# Nanobody variants against a bacterial Fido domain-containing protein

Target, a Fido domain-containing protein: MSATYLGLEDLLALADDLGVLQVRDLGLLASAAQRPATSLYGEEVYPALADKAAVVLESIVRNDPLIDGNKRLGWLSMVVFLGLNGVDLDVEDDDAYEIVISVAEGCRAWQATAAWLREHGVGD

Starting nanobody, numbered sequentially along the chain: EVQLVESGGGLVQPGRSLTLSCAASGFDVSKALMGWYRQAPGKQRELVAAIFSRITYYADSVKGRFTISRDNAKNSIYLQMNSLRPEDTALYYCAAFLRRSNRWYWGQGTQVTVSS

The predicted pose of the binder on its target:
């Protein structure tokens, strides 16, 4: 089943809704939109939904496409992406905060985020 | 206060059409992830259709038969259900994810029964 992806215009709309539409690097935001759909010779680099969601989060939170609000945009974008793909992620605010902070600080790779998402109902 | 109120459910014969409505208050549907979910007796709740911005999603079982839409002026979403089948019988819920609260909100549901 093919996934539904957020495009650049969707990420910009989310940032605008958050009041953080000051883009530091539009190319980084565009890359974040494209990363979960990345394929090589017709094979998806991130085949599982949890993997796709984790790289959405990482691409925004760690690569800092905005002047401010990258943590909020990253989390929101991941939740919206999951919701558009049939997963209503509902986790405690403290857990969400810990994930986002550890990703932002470089202490959590996307593979660990994906594993955490699988434990919270994100299947293949 | 966030509220979601579904309407439009009922008993219909197979092959017929039905339109569900969900009136939202306390937030702007144009800025939320909105969805329709359904739960049949003895089964898990499943996503039927979702809408965010211009992006729509449909479960494979309803693709081509159901259409989700949004009317920002009425702060409402709709589910047009065509070519209804007995397996579409379920309690249908409107749901919204709001960034402000980082939570999903649910309506009480409207029953759709497809039977001869």
């Amino acid at each position: 089943m093919s996934a539904t992806y957020l495009g650049l215009e969707d990420l910009l709309a989310l940032a605008d809704d958050l009041g953080v539409l000051q883009v530091r690097d539009l190319g980084l935001l565009a890359s974040a939109a494209q990363r979960p759909a990345t394929s090589l010779y017709g094979e998806e680099v991130y085949p599982a939904l949890a993997d796709k969601a984790a790289v959405v989060l990482e691409s925004i939170v760690r690569n800092d496409p905005l002047i401010d609000g990258n943590k909020r945009l990253g989390w929101l974008s991941m939740v919206v992406f999951l919701g558009l793909n049939g997963v209503d992620l509902d986790v405690e605010d403290d857990d969400a905060y810990e994930i986002v902070i550890s990703v932002a600080e470089g202490c959590r790779a996307w593979q660990a985020t994906a594993a955490w998402l699988r434990e919270h109902g994100v299947g293949d | 206060e966030v509220q979601l109120v579904e309407s439009g459910g009922g008993l219909v014969q197979p092959g017929r059409s039905l339109t569900l409505s969900c009136a939202a208050s306390g937030f702007d549907v144009s800025k939320a992830l909105m969805g329709w979910y359904r739960q049949a007796p003895g089964k898990q709740r499943e996503l039927v259709a979702a809408i965010f911005s211009r992006i729509t999603y449909y479960a494979d079982s309803v693709k081509g038969r159901f259409t989700i839409s949004r009317d920002n002026a009425k702060n409402s979403i709709y589910l047009q259900m065509n070519s209804l089948r007995p397996e579409d019988t379920a309690l249908y819920y409107c749901a919204a994810f709001l960034r402000r609260s980082n939570r999903w909100y649910w309506g009480q549901g409207t029953q759709v029964t497809v039977s001869s």

All structures and binding outcomes described here were predicted by computation, not measured.

## CDR2 and CDR3 against the target's helices

Y57K had a positive predicted effect, and this mutant became the parent. In CDR2, Tyr57 had rested against target Leu84. The lysine instead formed a salt bridge with target Asp10 and a hydrogen bond to the backbone of Tyr5. The pose shifted, bringing binder Tyr37 against target Gly83 and breaking several polar links, including the salt bridge from binder Arg45 to target Asp88. Pairing a flexible cation with an acid probably helped, although the whole interface had moved.

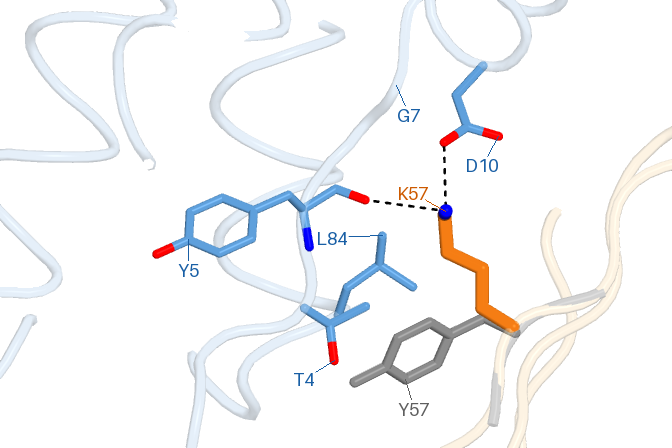
Y57K near target Tyr5, Asp10 and Leu84, with the old binder laid onto the new pose, the old side chain gray, the new one orange and target residues blue. Each close-up shows one of several predicted models, with close polar atoms joined by dashes; only those that persist from model to model count as bonds in the text.

F97T, in CDR3, was strongly negative in its predicted effect. Phe97 had covered target Leu76, Val79 and Val80, a hydrophobic patch on a helix, whereas threonine made no lasting contact. The small, polar side chain presumably could not reach the patch, and new contacts from binder Lys57 and Asn102 did not compensate.

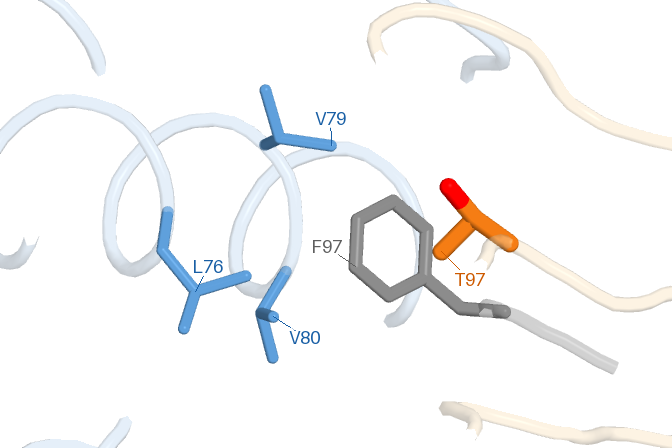
F97T beside target Leu76, Val79 and Val80.

For F52Y, in CDR2, the predicted effect was neutral. Phe52 had lain against target Asp10 and Leu14. Tyrosine added a hydrogen bond to Asp10 but lost Leu14, so a polar gain may have offset a hydrophobic loss. The parent kept its phenylalanine.

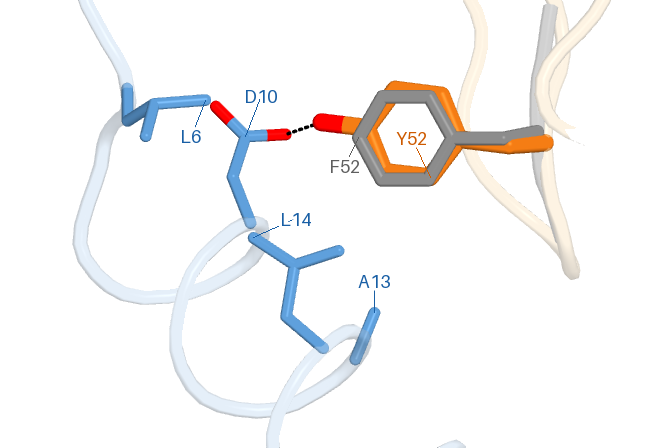
F52Y with target Leu6, Asp10, Ala13 and Leu14.

F52V also came out neutral. Valine stayed against target Asp10 and exchanged Leu14 for Leu84, while binder Trp104 lost contact with target Asp88. In this pose, a smaller hydrophobic residue could apparently stand in for the ring.

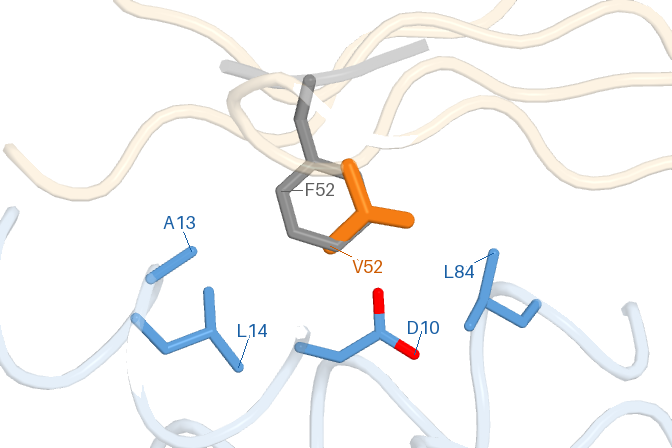
F52V with target Asp10, Ala13, Leu14 and Leu84.

The CDR3 mutation R99K left predicted binding essentially unchanged. Like arginine, lysine lay against target Asp17 and Leu76, and it also formed a salt bridge with Asp17. The added ion pair brought no evident benefit, and the mutation was not kept.

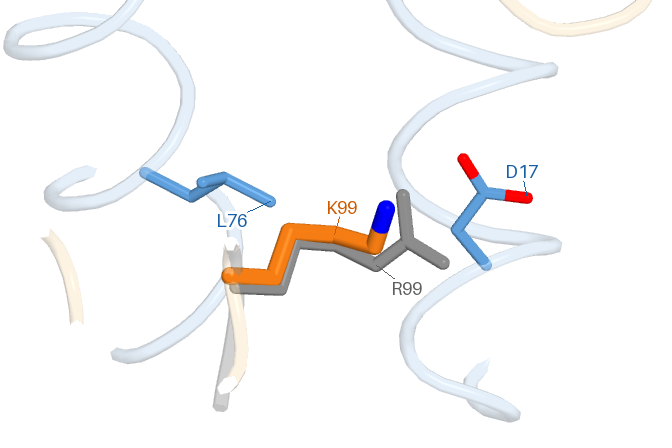
R99K next to target Asp17 and Leu76.

S53G, in CDR2, had a neutral predicted effect. Ser53 had only grazed target Ala13, and glycine made no steady contact. Binder Tyr37, Leu47 and Phe52 lost some packing without apparent cost, suggesting that the serine side chain had contributed little.

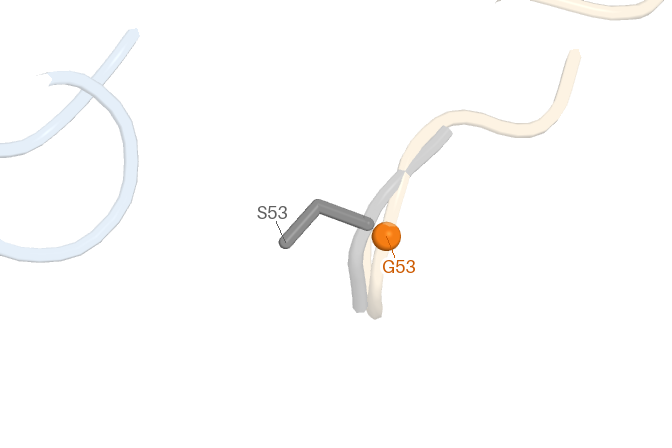
S53G with the old binder laid onto the new pose and no target residue close enough to be drawn.

With F52R, the predicted effect was large and negative. Arginine met target Ala13 in place of Asp10 and Leu14, and binder Arg99 came away from target Leu76. Despite the nearby acids, the new side chain formed no salt bridge. An unpaired charge was probably a poor fit for this partly hydrophobic site.

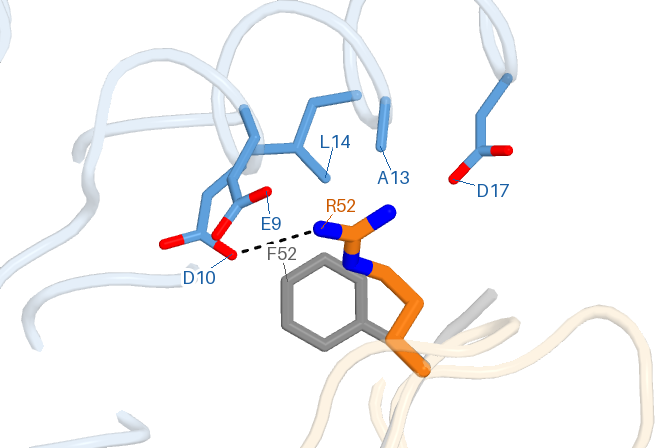
F52R among target Glu9, Asp10, Ala13, Leu14 and Asp17.

S53L produced a large positive predicted effect and joined Y57K in the parent. Where serine had just brushed target Ala13, leucine packed against Asp10, and the pose shifted again. Binder Leu33 met target Gly83, binder Leu47 moved from target Leu84 to Gly86, and binder Arg45 regained its salt bridge with target Asp88. Binder Tyr37 left target Gly83. Since glycine had made no difference, the added bulk likely mattered, both as contact surface and by reseating the nanobody.

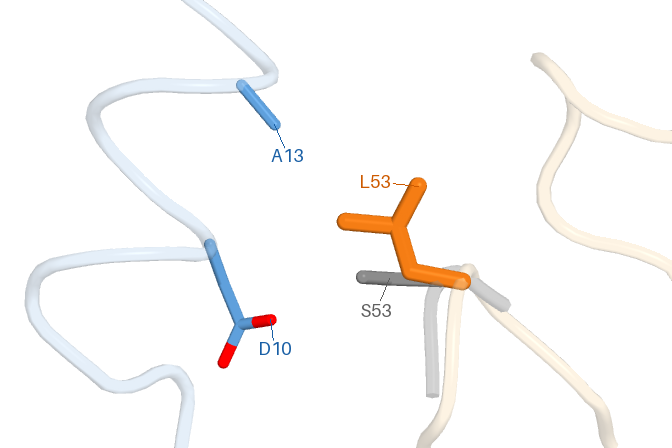
S53L near target Asp10 and Ala13, with the old binder laid onto the new pose.

## The hydrophobic surface and its charged rim

F52L was strongly negative in the predictions. In the new parent, Phe52 sat against target Leu6, Val80 and Leu84. Leucine kept Val80 and reached Leu14 but lost the others. Binder Phe97 also lost target Leu76 and Val80, and binder Lys57 lost its hydrogen bond to target Asn85. Hydrophobicity alone seemed insufficient here.

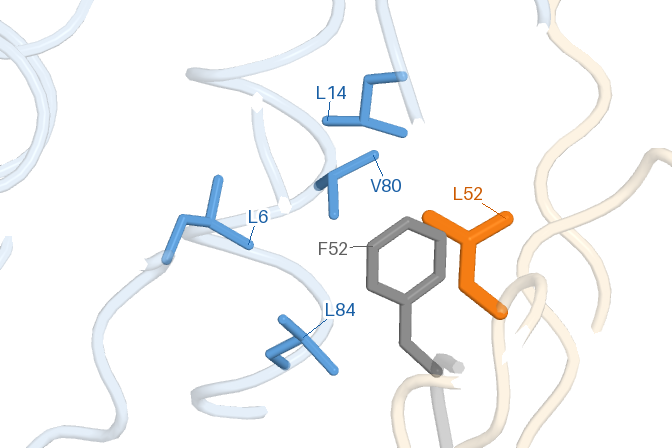
F52L with target Leu6, Leu14, Val80 and Leu84.

F52V, now made in the parent carrying Leu53, had a large negative predicted effect. Of the ring's target partners, valine retained only Leu84. The pose shifted, with binder Tyr37 replacing Leu33 against target Gly83 and Leu84, and binder Arg45 losing its salt bridge. The same mutation had been neutral before S53L, which suggested that the new seating depended on the ring in a way the earlier one had not.

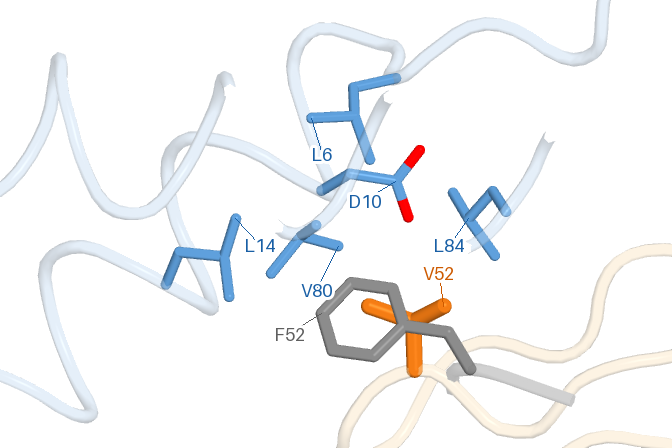
F52V with target Leu6, Asp10, Leu14, Val80 and Leu84.

In CDR3, R100Y made no appreciable difference to predicted binding. Arg100 had only skimmed target Asp17 and Arg72, and the tyrosine found no stable partner, so there was apparently little to lose.

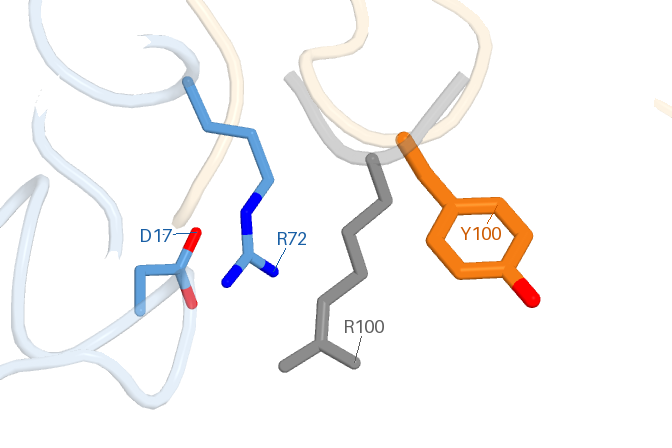
R100Y near target Asp17 and Arg72.

The predicted effect of R100S was likewise neutral. Serine gave up the same marginal contacts and made no steady ones. With large and small replacements both tolerated, position 100 appeared peripheral in this parent, and arginine stayed.

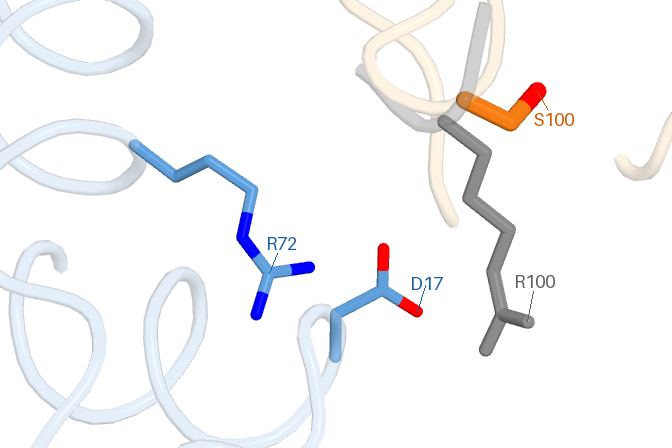
R100S near target Asp17 and Arg72.

F52I gave a strongly negative prediction. Isoleucine held target Leu84 but not Leu6 or Val80, and the pose shifted with the same gains and losses as for valine. Every aliphatic replacement tried in this parent had fared much worse, probably because none could span the site as the broad, flat ring did.

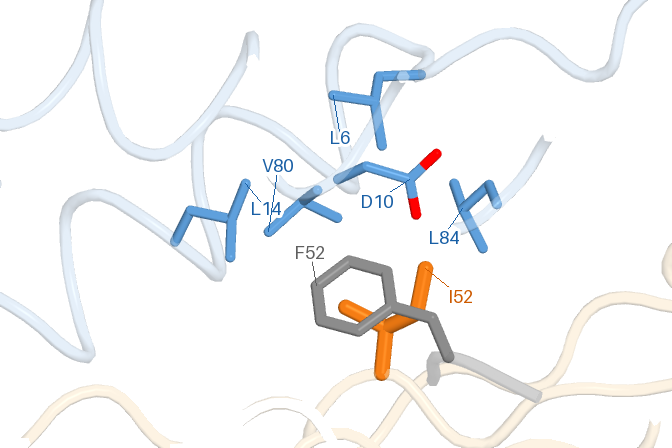
F52I with target Leu6, Asp10, Leu14, Val80 and Leu84.

For F97I, the predicted effect was sharply negative. Phe97 had reached target Leu76, Val79 and Val80, but isoleucine touched only Val79. Binder Trp104 also lost its hydrogen bond to the backbone of target Leu89, and added packing by binder Phe52 and Asn102 did not make up the difference. Together with F97T, this pointed to a need for size and shape as well as nonpolar character.

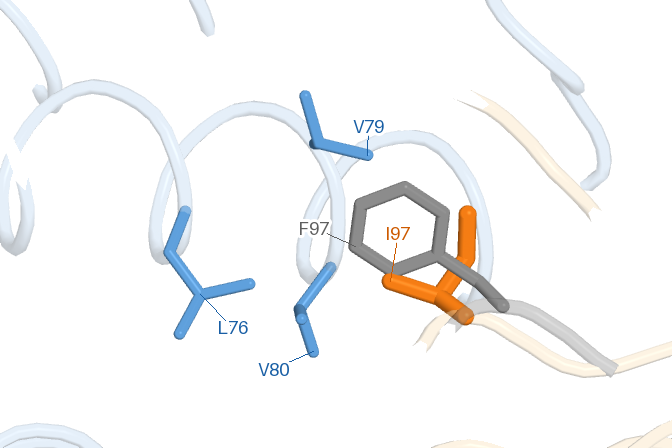
F97I beside target Leu76, Val79 and Val80.

## The target's N-terminal loop and Asp17

K57R was neutral in its predicted effect and was not carried forward. In the current pose, Lys57 formed hydrogen bonds with target Thr4, Asn85 and the backbone of Ser2. Arginine kept the bonds to Thr4 and Asn85 and packed against Met1 and Asn85, while binder Phe97 lost target Val80. Either long, basic hydrogen-bond donor seemed to suit this polar site.

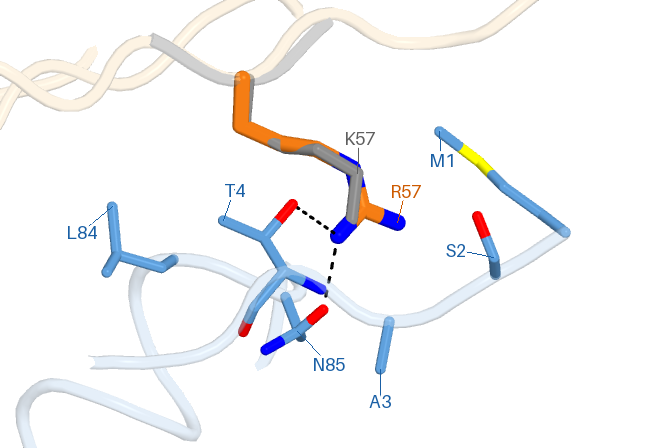
K57R among target Met1, Ser2, Thr4 and Asn85.

R99A had a strongly positive predicted effect, and the mutant became the parent. Arg99 had packed against target Asp17 and Leu18 and formed a salt bridge with Asp17. Alanine made only glancing contact with target Leu14, Asp17, Leu18 and Leu76, so these contacts did not explain the gain. One possibility was that a long, charged side chain, whether arginine or lysine, was costly to confine beside those leucines.

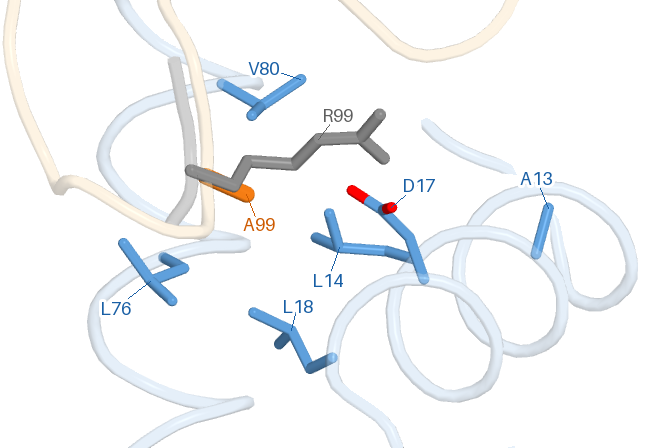
R99A with target Leu14, Asp17, Leu18 and Leu76.

## The whole interface

The best design combined S53L, Y57K and R99A. It ranked far above the start in predicted binding, and its interface was modelled with confidence.

Final sequence: EVQLVESGGGLVQPGRSLTLSCAASGFDVSKALMGWYRQAPGKQRELVAAIFLRITKYADSVKGRFTISRDNAKNSIYLQMNSLRPEDTALYYCAAFLARSNRWYWGQGTQVTVSS

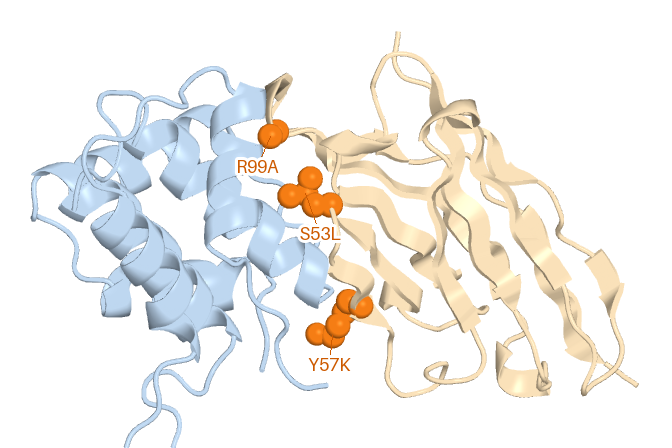
The whole final complex, with the target pale blue, the binder pale orange and the side chains that differ from the start as orange spheres.

The predictions favored a binder that covered the target's hydrophobic surface with aromatic rings: Phe97 on target Leu76, Val79 and Val80, and Phe52 on target Leu6, Val80 and Leu84. Around these, they favored leucine over a small residue at position 53, against target Asp10 and Ala13. Position 57 did best with lysine or arginine, donating hydrogen bonds to target Thr4 and Asn85, and position 99 with a small alanine.

Other binder residues completed the final model but were never varied. Leu33 lay on target Val80, Gly83 and Leu84, Trp104 and Trp106 lay against target Asp88, and Arg45 and Arg54 paired with target Asp88 and Glu9, respectively. Binder Arg100 formed a salt bridge with target Asp17 in this model, so its earlier tolerance of mutation may not hold alongside Ala99.

The predictions argued against smaller β-branched residues at position 97, arginine at 52 and, once Leu53 was present, aliphatic replacements for Phe52. An extra hydrogen bond or salt bridge did not by itself improve predicted binding, whereas losing either ring from the Leu53 parent was consistently costly.